# Mutating a nanobody against phosphoribosylpyrophosphate synthetase

The target was phosphoribosylpyrophosphate synthetase from Candidatus Muproteobacteria.

Target sequence: MDVMSVNRYETVTEAVQALKARGYAIAFEPVHAGLFDPQRGTIVDAPALQLVEFHRFEGETDPDDMAVIYVFEARDGRRGYVIDAYGPYADPLLGELLTRLGAGASP

Starting nanobody, numbered sequentially: QVQLAESGGGLVQPGGSLRLSCSASGGISVPRTVGWYRQAPGKQRELVASITLRIFGITNYADSVKGRFTISRDNVEKRVYLEMNNLKPEDTAVYYCNALTTSDVYWGQGTQVTVSS

The predicted pose of the binder on its target:
Amino acid sequence: MDVMSVNRYETVTEAVQALKARGYAIAFEPVHAGLFDPQRGTIVDAPALQLVEFHRFEGETDPDDMAVIYVFEARDGRRGYVIDAYGPYADPLLGELLTRLGAGASP
Amino acid sequence: QVQLAESGGGLVQPGGSLRLSCSASGGISVPRTVGWYRQAPGKQRELVASITLRIFGITNYADSVKGRFTISRDNVEKRVYLEMNNLKPEDTAVYYCNALTTSDVYWGQGTQVTVSS
Repeated sequence: MDVMSVNRYETVTEAVQALKARGYAIAFEPVHAGLFDPQRGTIVDAPALQLVEFHRFEGETDPDDMAVIYVFEARDGRRGYVIDAYGPYADPLLGELLTRLGAGASP
Repeated sequence: QVQLAESGGGLVQPGGSLRLSCSASGGISVPRTVGWYRQAPGKQRELVASITLRIFGITNYADSVKGRFTISRDNVEKRVYLEMNNLKPEDTAVYYCNALTTSDVYWGQGTQVTVSS
């Protein structure tokens, strides 16, 4: 099942605010086993996660401004996002996670 | 091995300010995220502020502290700070820092902040 970029926002900040309004409020962080939930101080293991959508931002001035927001749901109902760079500064742990989730359309 | 240490707590009057500091020893790898949490008597520990050290330096704050607290990082001294202004009695708690690596989370022992009218 392919997930495509649905981004309609000009900035990461705008997108995050909109995602929070939709209930995707947890700012997850990639770790080896899955995603760390800073609100609870716990890790959600990869098998319990689903990638819902992602938002790609293509900076016009600097490749280092190129960002992507991945939106996740956990099996227990937690909803949140991960912000990453794409290209040479992308987080390899997130890339490995996305491969395990079968989201091969991701950068 | 890895040890986190909080400092800067104390007794302060309402409206006052404190700056907490979090430092690490024992050979911790570069953390992905550093967070400040607090726990008041009889309550669950709650996230106060976090800073992502992986990308963009993104910060997040609990709604109850927005505009009053600022999390920041000193890359030279390898410290993370929580600047707390306009303190209120409801900010009274033990404050903890934590650090997230690729695999583990580490916690400090805590520092008491008391805001007394």

Nothing was measured; all structures and effects on binding were computed predictions.

## Design 1

The starting binder, the first baseline, received T52->S + F56->L + S103->T. Its T52 hydrogen-bonded to target E29, while F56 grazed target D64 and A67, and S103 grazed target H32 and I43. The design roughly matched the baseline in predicted binding and was set aside.

S52 kept the hydrogen bond and T103 rested against target H32, but L56 found no steady partner, and binder I55 and I58 lost some packing. Gains and losses may have cancelled.

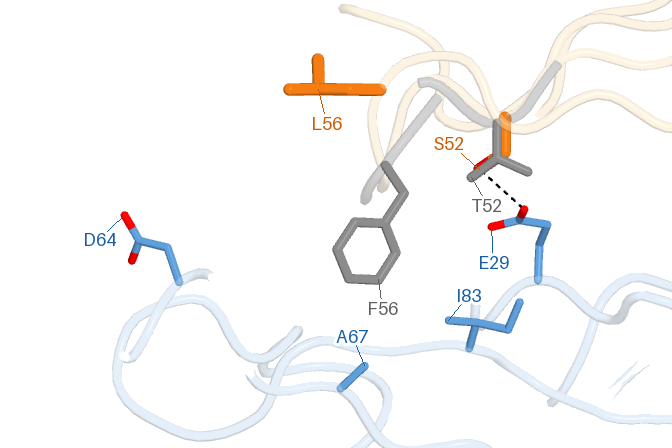
T52->S + F56->L near target E29, D64, A67 and I83, with old side chains gray, new ones orange and target residues blue. In every panel, a dashed line is a polar contact in that particular model; the text counts only contacts that most of the models share.

## Design 2

R54->Y + F56->Y altered the lightly engaged F56 and an arginine that formed salt bridges with target E29, D84 and D91. With these mutations introduced, the predicted verdict for binding was impairment, and the baseline stood.

Y56 gained a hydrogen bond to the backbone of target D64, but Y54 merely leaned on target D91. A neutral ring probably could not replace a positive charge among these acids.

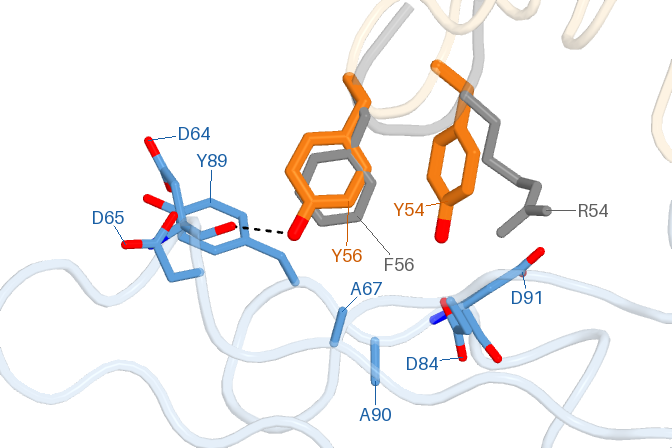
R54->Y + F56->Y near target D64, A67, D84 and D91.

## Design 3

The change was F56->L + S103->T, at two residues that only brushed the target. The modelled hold was neither tighter nor looser, so the baseline remained.

Again T103 met target H32 and L56 had no lasting contact. Design 1 differed only by T52->S, which suggests that the threonine methyl group mattered little.

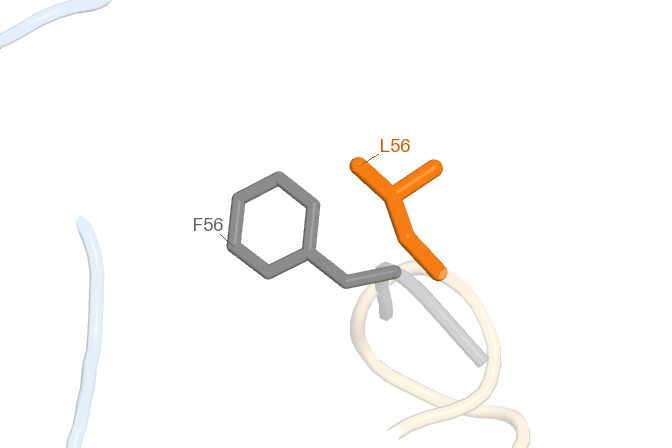
F56->L, with the old binder laid onto the new pose.

## Design 4

In T33->L + T102->E, binder T33 had scarcely reached target E29, while T102 had touched target L93 and shared a backbone hydrogen bond with target H32. The binder was now predicted to bind more readily and became the baseline.

L33 packed against target E29. E102 kept the old contacts and added packing and a side-chain hydrogen bond with target H32. Binder R32 gained a salt bridge to target E29, although T52 lost its bond there. The longer side chains plausibly closed gaps, but neither mutation was tested alone.

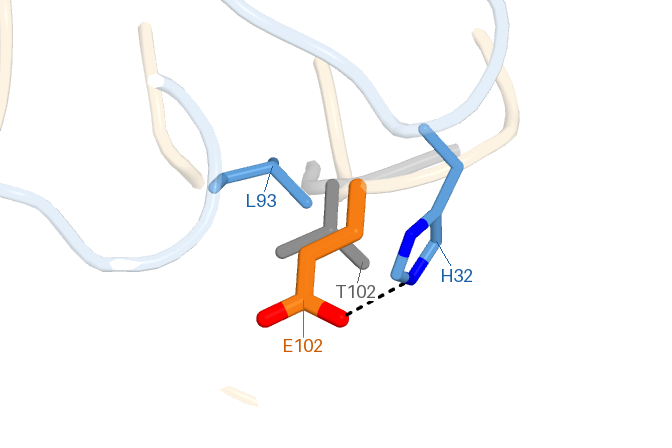
T102->E near target H32 and L93.

## Design 5

Next came R32->N + N98->Q + E102->M. Binder R32 paired with target E29 and D91 and hydrogen-bonded to the P30 backbone; N98 grazed target F36, and E102 held target H32. Together the mutations severely compromised predicted affinity and were discarded.

No reliable binding arrangement emerged. Losing the arginine's salt bridges was one plausible cause.

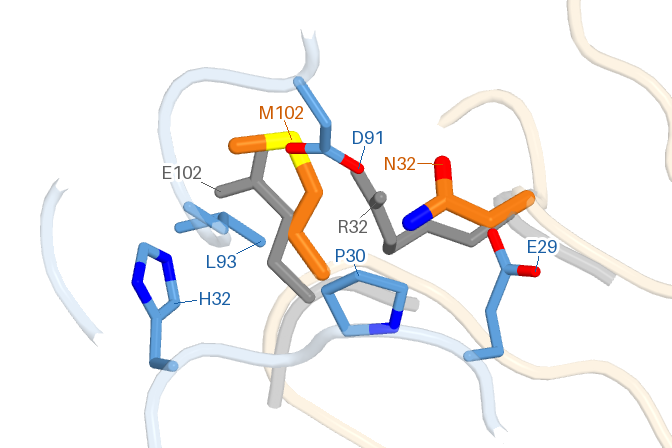
R32->N + E102->M near target E29, P30, H32, D91 and L93.

## Design 6

F56->N + L100->Y replaced two hydrophobic residues. In this baseline F56 lay against target I83, D84 and A85, and L100 against the target's strand residues E29, V31 and F36. The design fell far short of the baseline in predicted binding and was dropped.

The binder could not be placed with confidence. Tyrosine may have crowded the leucine's site, and asparagine offered less nonpolar surface than phenylalanine.

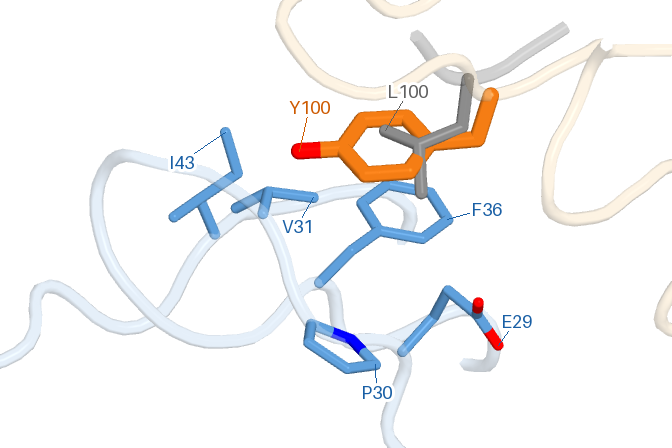
L100->Y near target E29, V31, F36 and I43.

## Design 7

F56->L + E102->Q changed the ring lying on target I83, D84 and A85 and the glutamate bonded to target H32. The computed verdict for binding was essentially no change, and the baseline stayed.

L56 still reached target I83 and D84, while Q102 kept only the backbone bond. The glutamate's side-chain contacts therefore seemed dispensable.

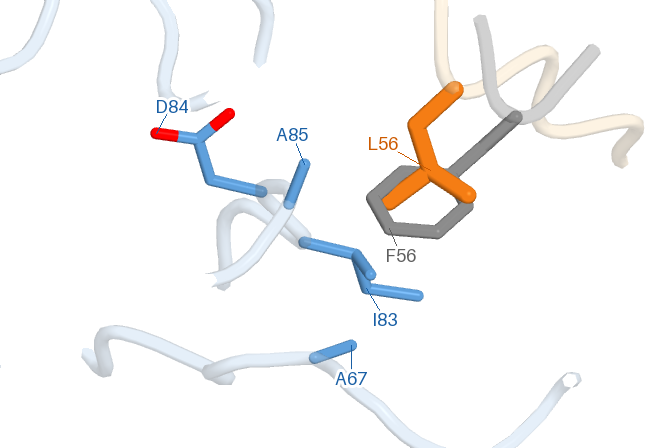
F56->L near target A67, I83, D84 and A85.

## Design 8

The change was I55->A + V105->Q, where I55 had rested on target Y89 and V105 on target F36. The predicted hold was tighter, making this the new baseline.

A55 largely withdrew from target Y89. Q105 stayed on target F36 and hydrogen-bonded to the G41 backbone, while binder L33 gained packing on target F36 and P38. Glutamine's long stem and polar tip may have suited this spot, though the alanine could also have contributed.

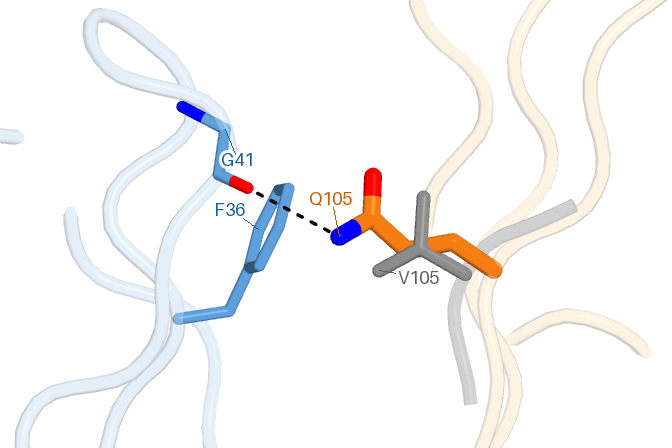
V105->Q near target F36 and G41.

## Design 9

R32->K + L33->F + L100->E altered three residues touching target E29; both leucines also contacted target F36. The binder was now expected to bind far less readily, and the baseline was retained.

There was no trustworthy pose to inspect. Glutamate at binder position 100 would probably be repelled by target E29 and sit poorly against nonpolar V31 and F36, but the other mutations could share the blame.

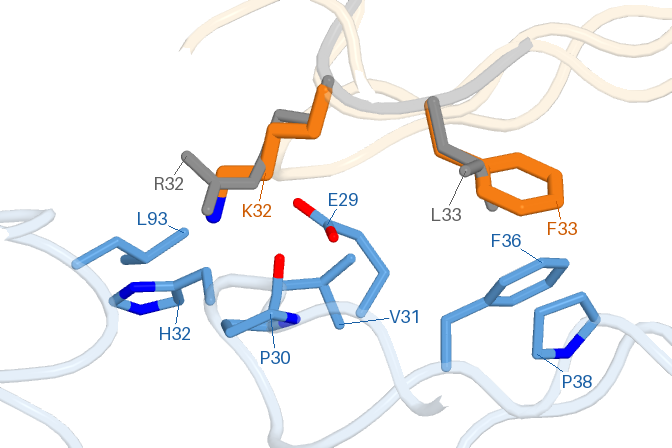
R32->K + L33->F laid onto the earlier design's pose, near target E29, F36, P38 and L93.

## Design 10

Before R32->Y + F56->I, binder R32 bridged target E29 and D91, and F56 lay against target A67, D84 and A85. The pair gave a greatly reduced predicted affinity and was not kept.

Y32 retained only packing on target L93, and I56 made no stable contact. The loss of charge pairing and of packing probably both counted.

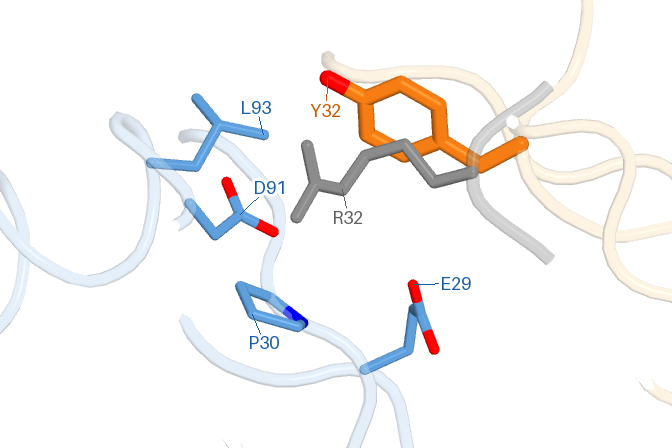
R32->Y near target E29, P30, D91 and L93.

## Design 11

R32->D + E102->V replaced the same bridging arginine and the glutamate contacting target H32 and L93. This binder heavily underperformed the baseline in modelled binding and was rejected.

Its placement was uncertain, but an acid facing target E29 and D91 would be expected to turn attraction into repulsion.

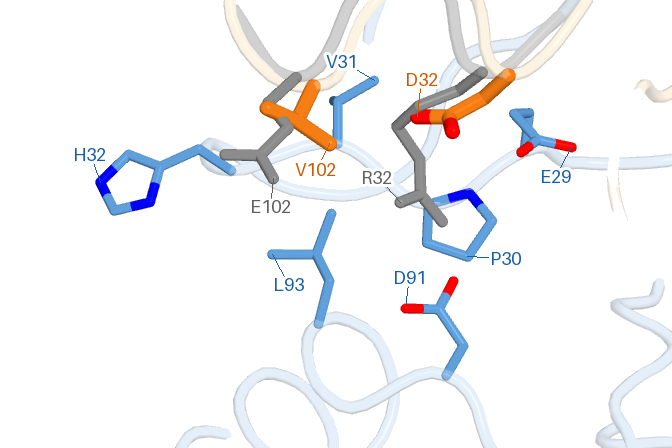
R32->D + E102->V near target E29, H32, D91 and L93.

## Design 12

In L100->W + S103->G, the leucine had nestled against target E29, V31 and F36, and the serine had skimmed target H32. The predicted verdict for binding was severe impairment, leaving the baseline in place.

W100 kept target V31 and F36 but traded E29 for I43, and G103 had no steady contact. Binder R32, Y37 and Q105 each lost packing, suggesting that the bulky ring disturbed the surrounding fit. Glycine may also have loosened the loop.

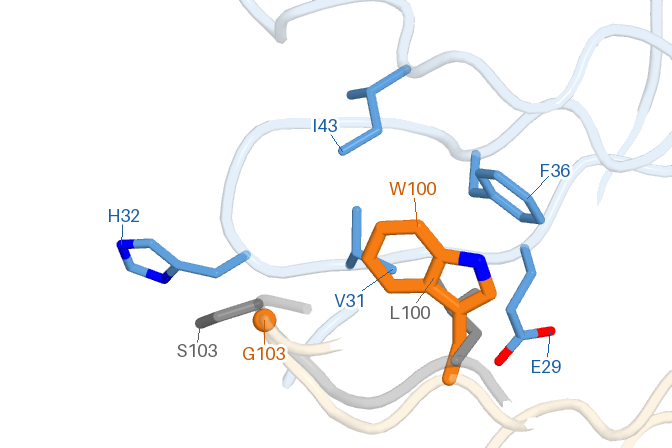
L100->W + S103->G near target E29, V31, H32, F36 and I43.

## Design 13

The change was T52->S + F56->L + D104->R. Binder T52 grazed target E29, F56 rested on target A67, D84 and A85, and D104 had no regular partner. The computed hold was tighter, and the design became the baseline.

S52 still grazed target E29, L56 kept target D84 and A85, and R104 remained unengaged. Binder R54 regained packing on target D91, but the contacts hardly explained the gain. Added positive charge might have suited this acidic site at a distance, although D104->R was never isolated.

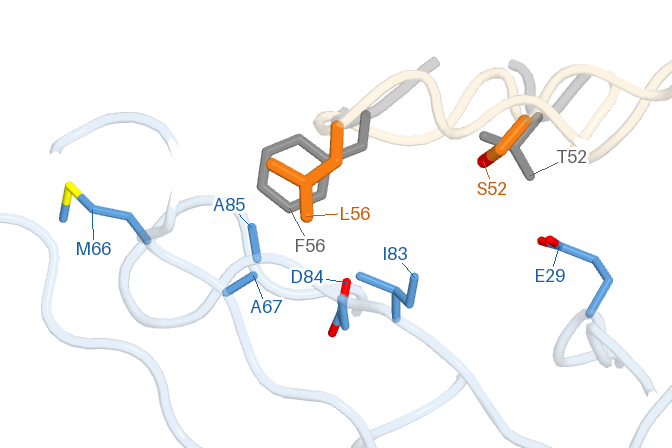
T52->S + F56->L near target E29, A67, D84 and A85.

## Design 14

R32->K + A55->G + L56->P changed the arginine bridging target E29 and D91, an alanine brushing target A85 and Y89, and a leucine on target D84 and A85. The binder was predicted to bind much less readily and was abandoned.

K32 reproduced the arginine's contacts, but G55 and P56 disengaged, the binder shifted, and its R54 lost the salt bridge to target E29. Flexible glycine beside restrictive proline may have reshaped CDR2, so lysine alone could not be blamed.

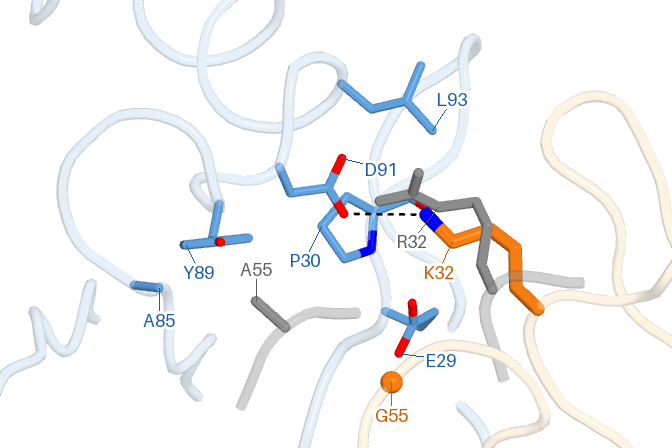
R32->K + A55->G near target E29, A85, Y89 and D91.

## Design 15

Before R54->K + L100->W + E102->F, binder R54 paired with target E29 and D84 and hydrogen-bonded to the I83 backbone. L100 sat on target E29, V31 and F36, and E102 bonded backbone to backbone with target H32. The mutations left predicted affinity badly compromised and were not adopted.

No dependable complex was obtained. Tryptophan may again have been too large, and lysine lacks arginine's broad hydrogen-bonding head.

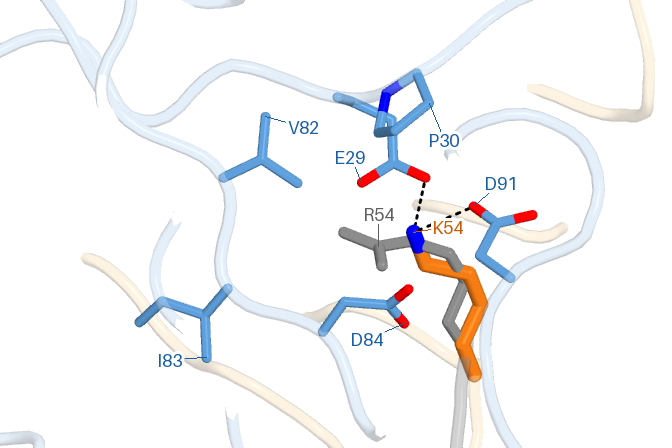
R54->K near target E29, I83, D84 and D91.

## Design 16

R54->H + L100->W + E102->Q replaced the same residues, which faced the target's acids, its V31 and F36 patch, and its H32, respectively. The design trailed the baseline by a wide margin in predicted binding and was discarded.

H54 hydrogen-bonded to target E29 but formed no salt bridges, W100 again reached target I43 as neighbors lost packing, and Q102 kept the backbone bond. Since Q102 was tolerated in design 7, lost charge and excess bulk were the likelier causes.

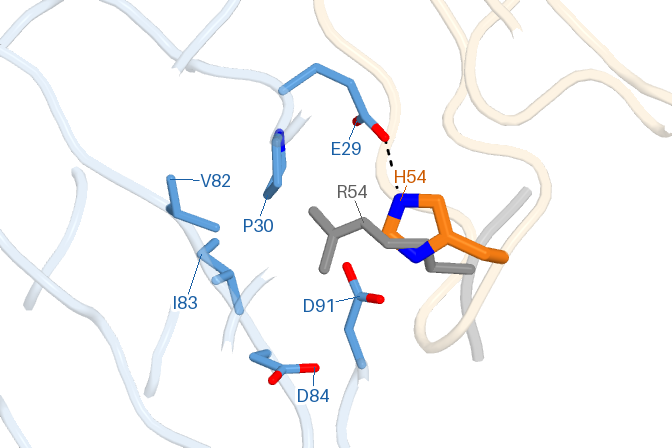
R54->H near target E29, I83, D84 and D91.

## What the target wants from a binder

The best overall was design 13, predicted to bind far better than the start. It carried T33->L + T52->S + I55->A + F56->L + T102->E + D104->R + V105->Q.

Final sequence: QVQLAESGGGLVQPGGSLRLSCSASGGISVPRLVGWYRQAPGKQRELVASISLRALGITNYADSVKGRFTISRDNVEKRVYLEMNNLKPEDTAVYYCNALTESRQYWGQGTQVTVSS

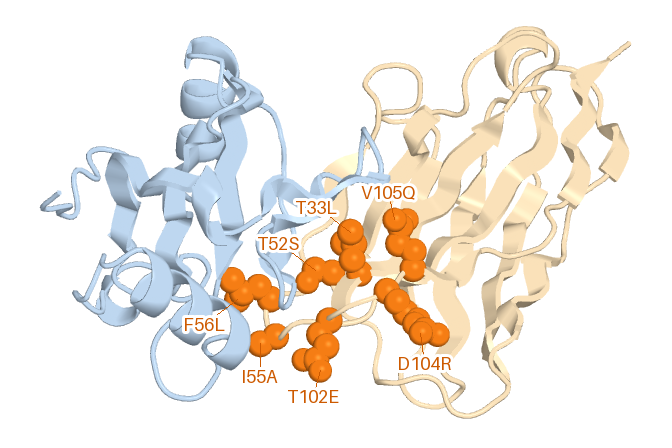
The final complex, with the target pale blue, the binder pale orange and side chains that differ from the start as orange spheres.

The predictions favored arginines at binder positions 32 and 54, facing target E29, D84 and D91, and leucines at 33 and 100, against target E29 and F36. They also favored glutamine at 105, reaching the target's G41 backbone, and a preserved backbone bond from position 102 to target H32, which glutamate or glutamine could supply. Binder position 52 accepted serine or threonine, and 56 leucine or phenylalanine.

The predictions disfavored designs that replaced either arginine, put an aromatic or acidic residue at 100, or placed glycine and proline at 55 and 56. Because mutations always came in groups, these preferences for single positions remain inferences.